The binder covered a patch of helices and loops on a SAM-dependent methyltransferase from Luteimonas. Small and nonpolar residues made up the middle of this surface, with arginines and glutamates around its rim. Every structure and binding outcome described here was predicted by computer, and none was measured.

Target sequence: MSVQSAHFEMLHAQPDPWGVTRRWYEQRKRALLMASLPQARFSRCWEAGCSVGALTAALAERCEAVVATDAAAAAVERASQRLSAFGHVRVERQALPDVWPDGTFDLIVVSELAYYLDAGALDRFVDGLPGMLREGGTLVACHWRWPFDDRRLETDRIHAAFARIGLPSLLSYRDADIALDAWGPGRSVAQAEGLVPVPAEASA

Starting minibinder, 77 residues: QSFFEVFEENISVYDYDDEIDKEFLLAFFKVMRRRLLDMMNDPDGDAAEIEEAEEDYNEFLEKLEEHYPDFDDELLQ

The two are predicted to dock like this:
């Protein structure tokens, strides 16, 4: 194989530019979060703290509608530009817990947001979440566990506050870097799909 | 407007040299593919509507390959 031919083959075998320009940590975290979701499809998702919109784009595949919110005007502007092609995605500027998106959701995702809140703001946010969640809805939280300068609250305290909402736990995952929890109806994926018996319903 | 009609307008909004825009374009294509599969799997689905959606999907792929030759390979990963 000539040097010119090898160069041409290298150009055609160009490495995955998405993988080269993106941190594996971020790709892995998104994959874990998406896999934690107990349904293949959702009707209306709220993502609180959407930042640049990368997780929003992943959620858009599995949701008929997505409302993505962030307090930072620059984040909303950048995410709105990147998501403008997604006709079922709306990006809104909202400073939680002061302003909330309109309506209710069968999926609420809180990722990399709540450690910026003080304790009082976290309590108000947690107190408001049940009113935003449709019956049978799913709440997912995912937060970084390492120290950083702008952190106001520890991740384990944040996830304990979400757990006090009282929804049944669907998944609880911890590694050195992240805490990932999902809460929702008291049925597992296997139970919901009829792969295993379920307890008697209330009508029994 | 239908989800597929929006595709034609949106090919011009992404900078194909921007790696973040490429990621959003890949994600958007997965959304379109999911919706096409949903149409194909609908027992009440209209064959003419499915054929039109497949044609739009393939036209979008052809336009993407003009600007992003490795797109199909990356999508399959």
């Amino acid at each position: 194989m000539s040097v010119q031919s090898a160069h041409f083959e290298m150009l055609h075998a160009q490495p995955d530019p998405w993988g080269v320009t993106r941190r594996w940590y971020e790709q892995r975290k998104r994959a874990l979060l998406m896999a934690s979701l107990p349904q293949a499809r959702f009707s209306r998702c709220w993502e609180a703290g959407c930042s640049v919109g990368a997780l929003t784009a992943a959620l858009a595949e599995r949701c008929e509608a997505v409302v993505a919110t962030d307090a930072a005007a620059a984040a909303v502007e950048r995410a709105s530009q990147r998501l403008s092609a997604f006709g079922h995605v709306r990006v809104e500027r909202q400073a939680l817990p002061d302003v909330w998106p309109d309506g209710t959701f069968d999926l609420i995702v809180v990722s990399e947001l709540a450690y910026y809140l003080d304790a009082g703001a976290l309590d108000r946010f947690v107190d408001g979440l049940p009113g935003m969640l449709r019956e049978g809805g799913t709440l997912v939280a995912c937060h970084w566990r390492w120290p950083f300068d702008d952190r106001r609250l520890e991740t384990d305290r944040i996830h304990a506050a979400f757990a006090r909402i009282g929804l049944p736990s669907l998944l609880s995952y911890r590694d050195a870097d992240i805490a990932l929890d999902a809460w929702g109806p008291g049925r597992s994926v296997a139970q919901a799909e009829g792969l295993v018996p379920v307890p008697a319903e209330a009508s029994a | 407007q239908s989800f597929f009609e929006v595709f034609e307008e949106n090919i011009s909004v992404y900078d194909y040299d921007d790696e973040i825009d490429k990621e959003f374009l890949l994600a958007f294509f997965k959304v379109m593919r999911r919706r096409l599969l949903d149409m194909m799997n609908d027992p009440d689905g209209d064959a003419a509507e499915i054929e039109e959606a497949e044609e739009d999907y393939n036209e979008f792929l052809e336009k993407l390959e003009e600007h992003y030759p490795d797109f199909d390979d990356e999508l399959l990963q």

The binder's second helix lay across the patch, setting F24, A27, F28 and V31 against a surface that included target A57, A60, L83 and F86. Its first helix and the following loop ran beside target A85. Each mutant was made from the best design so far, called the baseline, and compared with it.

The first mutant paired D21W with R35Y. Binder D21 had formed a salt bridge with target R82, and R35 a hydrogen bond with target H88. Predicted binding was far weaker, and no reliable complex emerged. Trading charged groups for bulky rings probably cost polar contacts, though neither swap could be blamed alone.

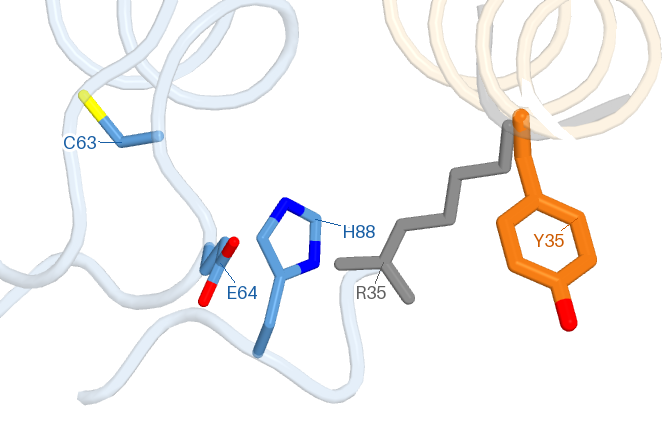
R35Y overlaid on the baseline pose near target C63, E64 and H88, with the old side chain gray, the new one orange and target residues blue. These views use one predicted model apiece and draw its polar contacts as dashes; the discussion ignores those that don't recur across predictions.

Next came F3Y, F24I and V31A. Binder F3 had grazed target H88, F24 had rested on target G53, A57, R82 and L83, and V31 on target A60, E61, F86 and H88. This mutant was predicted to bind far more weakly and could not be placed with confidence. Shrinking two central side chains may have left the nonpolar surface poorly covered.

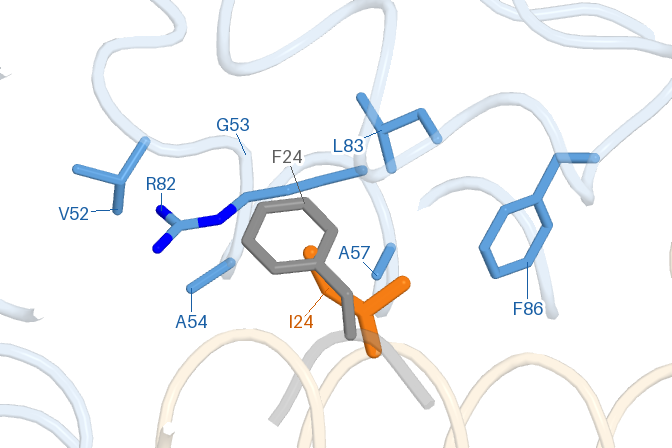
F24I among target V52, G53, A54, A57, R82, L83 and F86.

I20D replaced a second-helix isoleucine that had leaned against target R82. Predicted binding was far stronger, and the mutant became the baseline. The aspartate formed salt bridges with target R23 and R82, while target R23 also engaged binder E23 and the backbone of E19. A carboxylate apparently suited this arginine-rich rim much better than a hydrocarbon did.

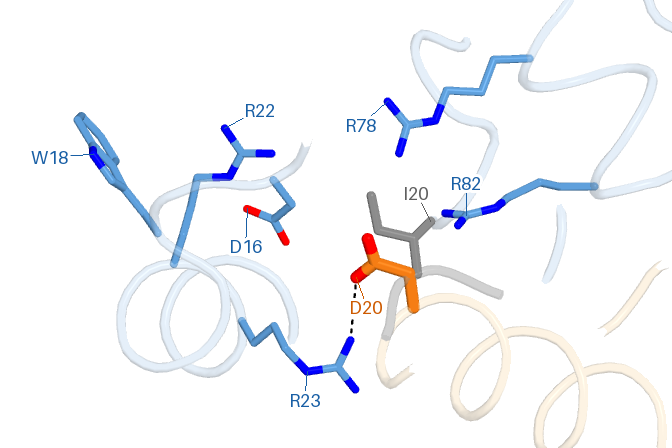
I20D with target D16, W18, R22, R23, R78 and R82.

Y14R and R34Y were tried together. Binder Y14, in the loop, had lain against target R82 and A85 and hydrogen-bonded to the R82 backbone, while R34 had touched target R41 despite their like charges. The pair was predicted to bind much more weakly. No dependable pose remained, perhaps because an arginine at 14 removed the ring's packing and brought positive charge near target R82.

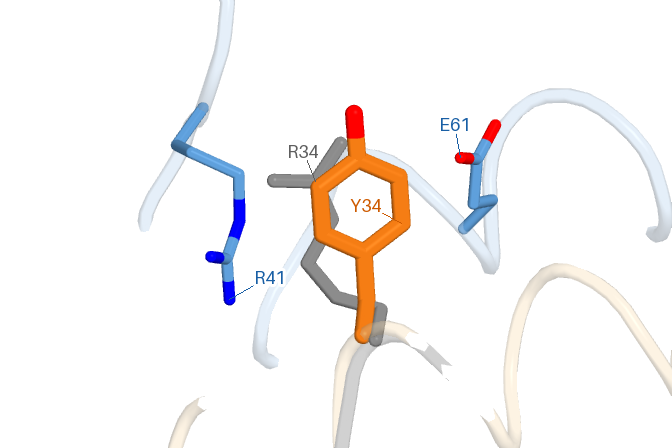
R34Y overlaid on the baseline pose beside target R41 and E61.

V13A trimmed a first-helix valine that had only brushed target Q81 and S84. Predicted binding fell steeply, leaving no convincing complex. Such slight contacts did not explain so large a loss.

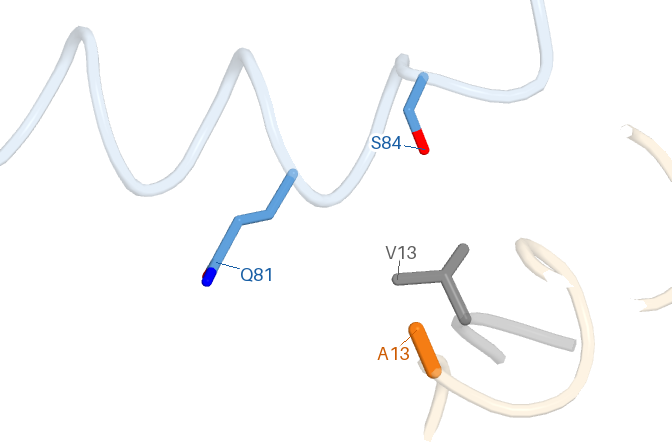
V13A overlaid on the baseline pose near target Q81 and S84.

Another mutant combined F3W, E23D and R35W. Binder E23 had formed salt bridges with target R23 and R30, while F3 had skimmed target G87 and H88, and R35 target E64 and H88. Binding was predicted to be far weaker, with the binder's placement uncertain. The shorter acid may have fallen short of its partners, or the tryptophans may have crowded the region around target H88.

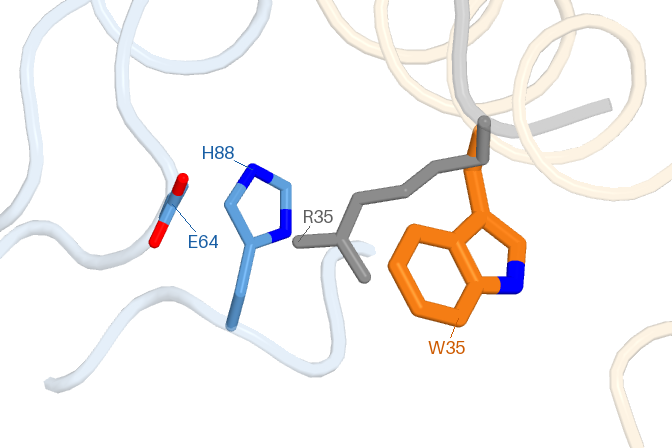
R35W overlaid on the baseline pose near target E64 and H88.

K30R exchanged a second-helix lysine that had rested against target E61. The mutant was predicted to bind more weakly. The arginine made a salt bridge with E61, but binder E19 and D20 lost their links to target R23, so the local gain was possibly outweighed farther along the helix.

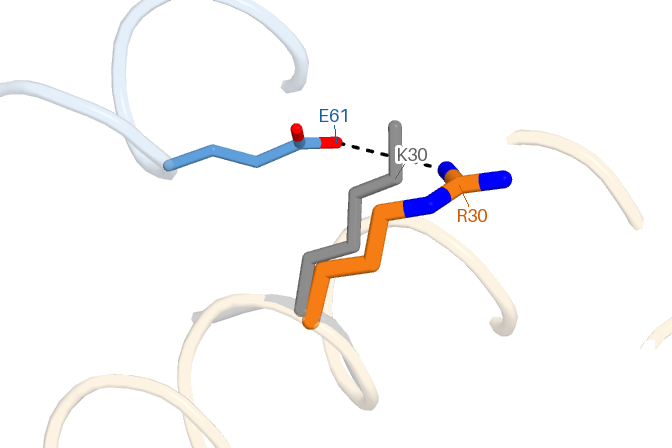
K30R beside target E61.

D21S removed a binder carboxylate that had paired with target R82. Predicted binding was far weaker, and no trustworthy pose was found. Serine is small and polar but uncharged, which suggested that this salt bridge mattered even with binder D20 next door.

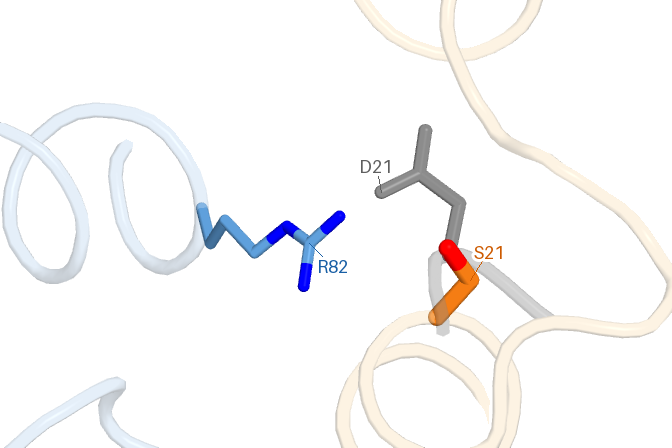
D21S overlaid on the baseline pose beside target R82.

V6P, F7L and I11E all fell in the first helix. Binder V6 had sat against target A85 and G87, while F7 and I11 had scarcely reached A85. Together the swaps made predicted binding much weaker, with no well-defined complex. Proline lacks the amide hydrogen a helix relies on and may have distorted this one, although its effect was not isolated.

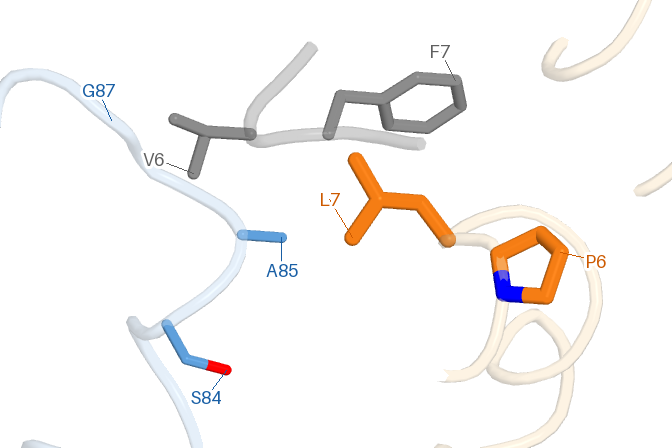
F7L and V6P overlaid on the baseline pose near target S84, A85 and G87.

F3Y, F7Y and F28L followed. Binder F3 had lightly touched target G87 and H88, F7 had grazed target A85, and F28 had covered A85 and F86. This mutant was predicted to bind more tightly, and all three swaps entered the baseline. Y3 settled against target G87 and H88 and hydrogen-bonded to the E64 backbone, while Y7 and L28 kept their predecessors' contacts. Elsewhere the binder released target R23 and picked up target T21 and R22. The new hydrogen bond may have helped, but the credit could not be divided.

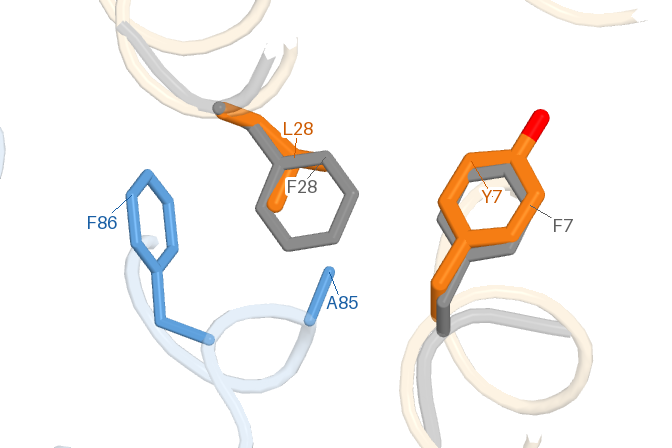
F28L and F7Y beside target A85 and F86.

Y3W, E23A and R34E were then combined. Binder Y3 had held the contacts just described, E23 had touched target T21 and hydrogen-bonded to Q27, and R34 had stayed beside target R41. Predicted binding was far weaker, and the pose became unreliable. An acid facing R41 should in principle be attractive, so losses at binder positions 3 or 23 were plausible causes, though R34E could not be cleared.

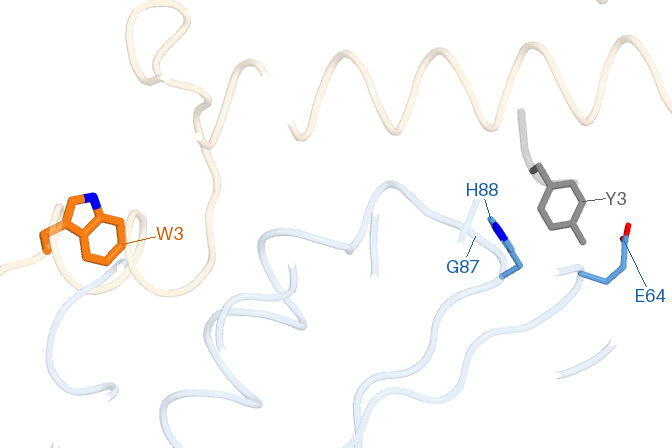
Y3W overlaid on the baseline pose near target E64, G87 and H88.

F24I was paired with I50T. Binder F24 had spanned target T21, G53, A54, A57, R82 and L83, whereas I50, in the third helix, had no lasting target contact. The mutant was predicted to bind far more weakly. I24 reached only target A57, R82 and F86, and the binder's first helix lost contacts with target S84 and G87. Isoleucine probably could not fill the ring's place, although I50T might also have unsettled the fold.

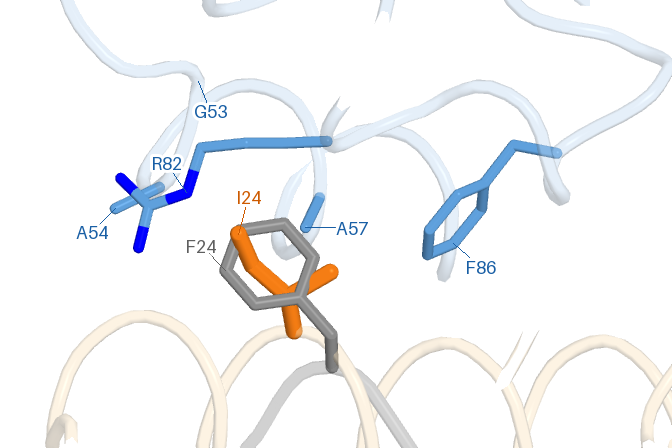
F24I near target G53, A54, A57, R82 and F86, with the old binder overlaid on the new pose.

Y3F came with E52K. Binder Y3 had bonded to the target E64 backbone and lain against G87 and H88, while third-helix E52 had no persistent partner on the target. Predicted binding was stronger, and both swaps were carried forward. F3 only skimmed the target and K52 made no regular contact, but binder Y14 gained hydrogen bonds to the backbone of target S84 and A85, and D20 a salt bridge with target R82. The benefit seemed indirect, perhaps a better seating of the loop.

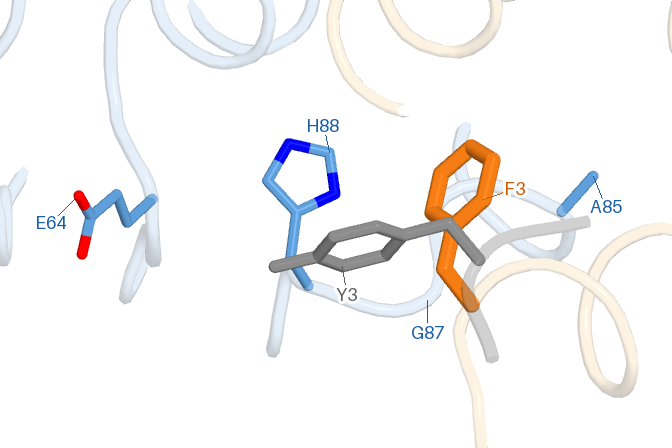
Y3F near target E64, A85, G87 and H88.

F3Y and Y7F moved a hydroxyl between two binder rings. F3 had brushed target A85, G87 and H88, and Y7 only A85. The result was weaker predicted binding. Y3 nestled against target F86, G87 and H88 and hydrogen-bonded to H88, and binder N10 and R34 also gained hydrogen bonds. However, binder V6 left target A85, and Y14 lost its bonds to target S84 and A85, which may have mattered more.

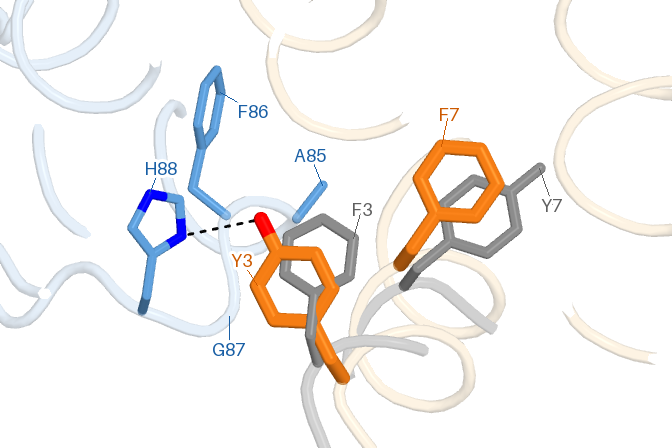
F3Y and Y7F beside target A85, F86, G87 and H88.

F24Y and D38L both altered the second helix. Binder F24 had covered target G53, A57, R82 and L83, and D38 had formed a salt bridge with target R41. Predicted binding dropped sharply, and the binder found no convincing position. Burying a hydroxyl against nonpolar residues, losing the salt bridge, or both could have been responsible.

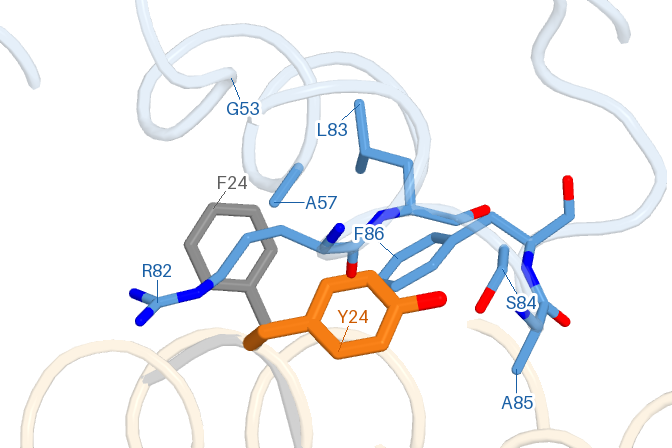
F24Y overlaid on the baseline pose among target G53, A57 and R82 through F86.

F3Y, Y16F and K30R were made together. Binder F3 had lightly met target A85, G87 and H88, loop residue Y16 had no stable target contact, and K30 by now formed a salt bridge with target E61. The combination was predicted to bind far more weakly. Y3 lay against target G87 and H88, and the arginine kept the bridge. Binder Y14 again lost its bonds to target S84 and A85, and D20 its bridge to target R82, losses that plausibly contributed.

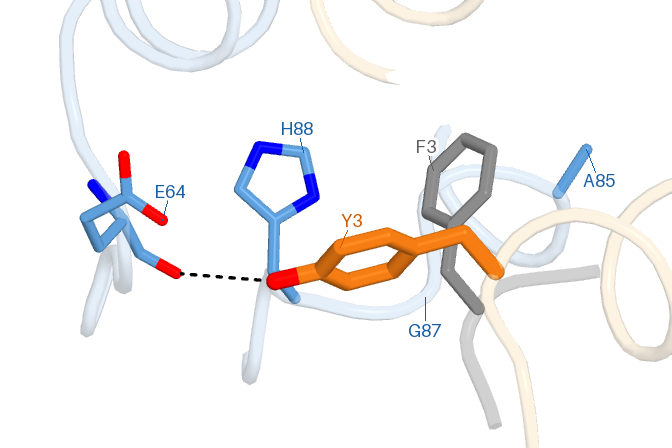
F3Y near target E64, A85, G87 and H88.

K30R was also made alone on this baseline, where the lysine had touched and paired with target E61. Predicted binding was essentially unchanged, and the lysine stayed. Arginine made the same contacts, suggesting that the previous mutant's loss involved F3Y, Y16F or the combination of swaps.

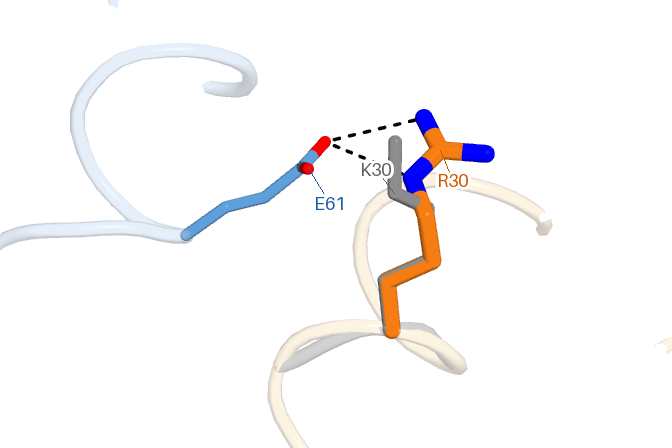
K30R with target E61.

The best design overall carried F7Y, I20D, F28L and E52K, position 3 having returned to phenylalanine. It was predicted to bind far more tightly than the starting design, with a confidently modelled interface.

Final sequence: QSFFEVYEENISVYDYDDEDDKEFLLALFKVMRRRLLDMMNDPDGDAAEIEKAEEDYNEFLEKLEEHYPDFDDELLQ

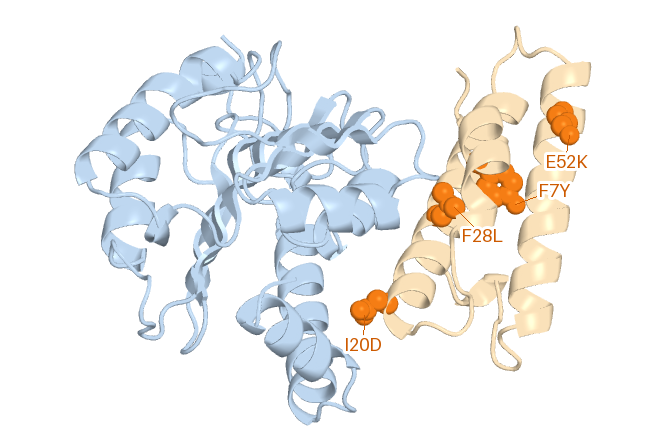
The whole final complex, with the target pale blue, the binder pale orange and side chains that differ from the start as orange spheres.

Against this target, the predictions favored a nonpolar helix face flanked by charges complementary to the rim. The clearest preference was for acids near target R82, where binder D18, D20 and D21 gathered, and single swaps supported aspartate at both 20 and 21. In the center, the favored design kept phenylalanine at 24, with A27, L28 and V31 around target F86. Binder K30 and D38 paired with target E61 and R41, and arginine at 30 offered no advantage. Along the target stretch from R82 to G87, binder V6 supplied packing, while N10 and Y14 hydrogen-bonded to the target backbone.

The predictions disfavored removing the charge at binder position 21 or trimming V13 to alanine. Less certainly, because these swaps came in groups, they disfavored isoleucine or tyrosine at 24, arginine at 14, proline in the first helix, tryptophan at 3 and aromatic rings at 35. Extra contacts from tyrosine at 3 brought no consistent benefit, and were best judged by what happened across the rest of the interface.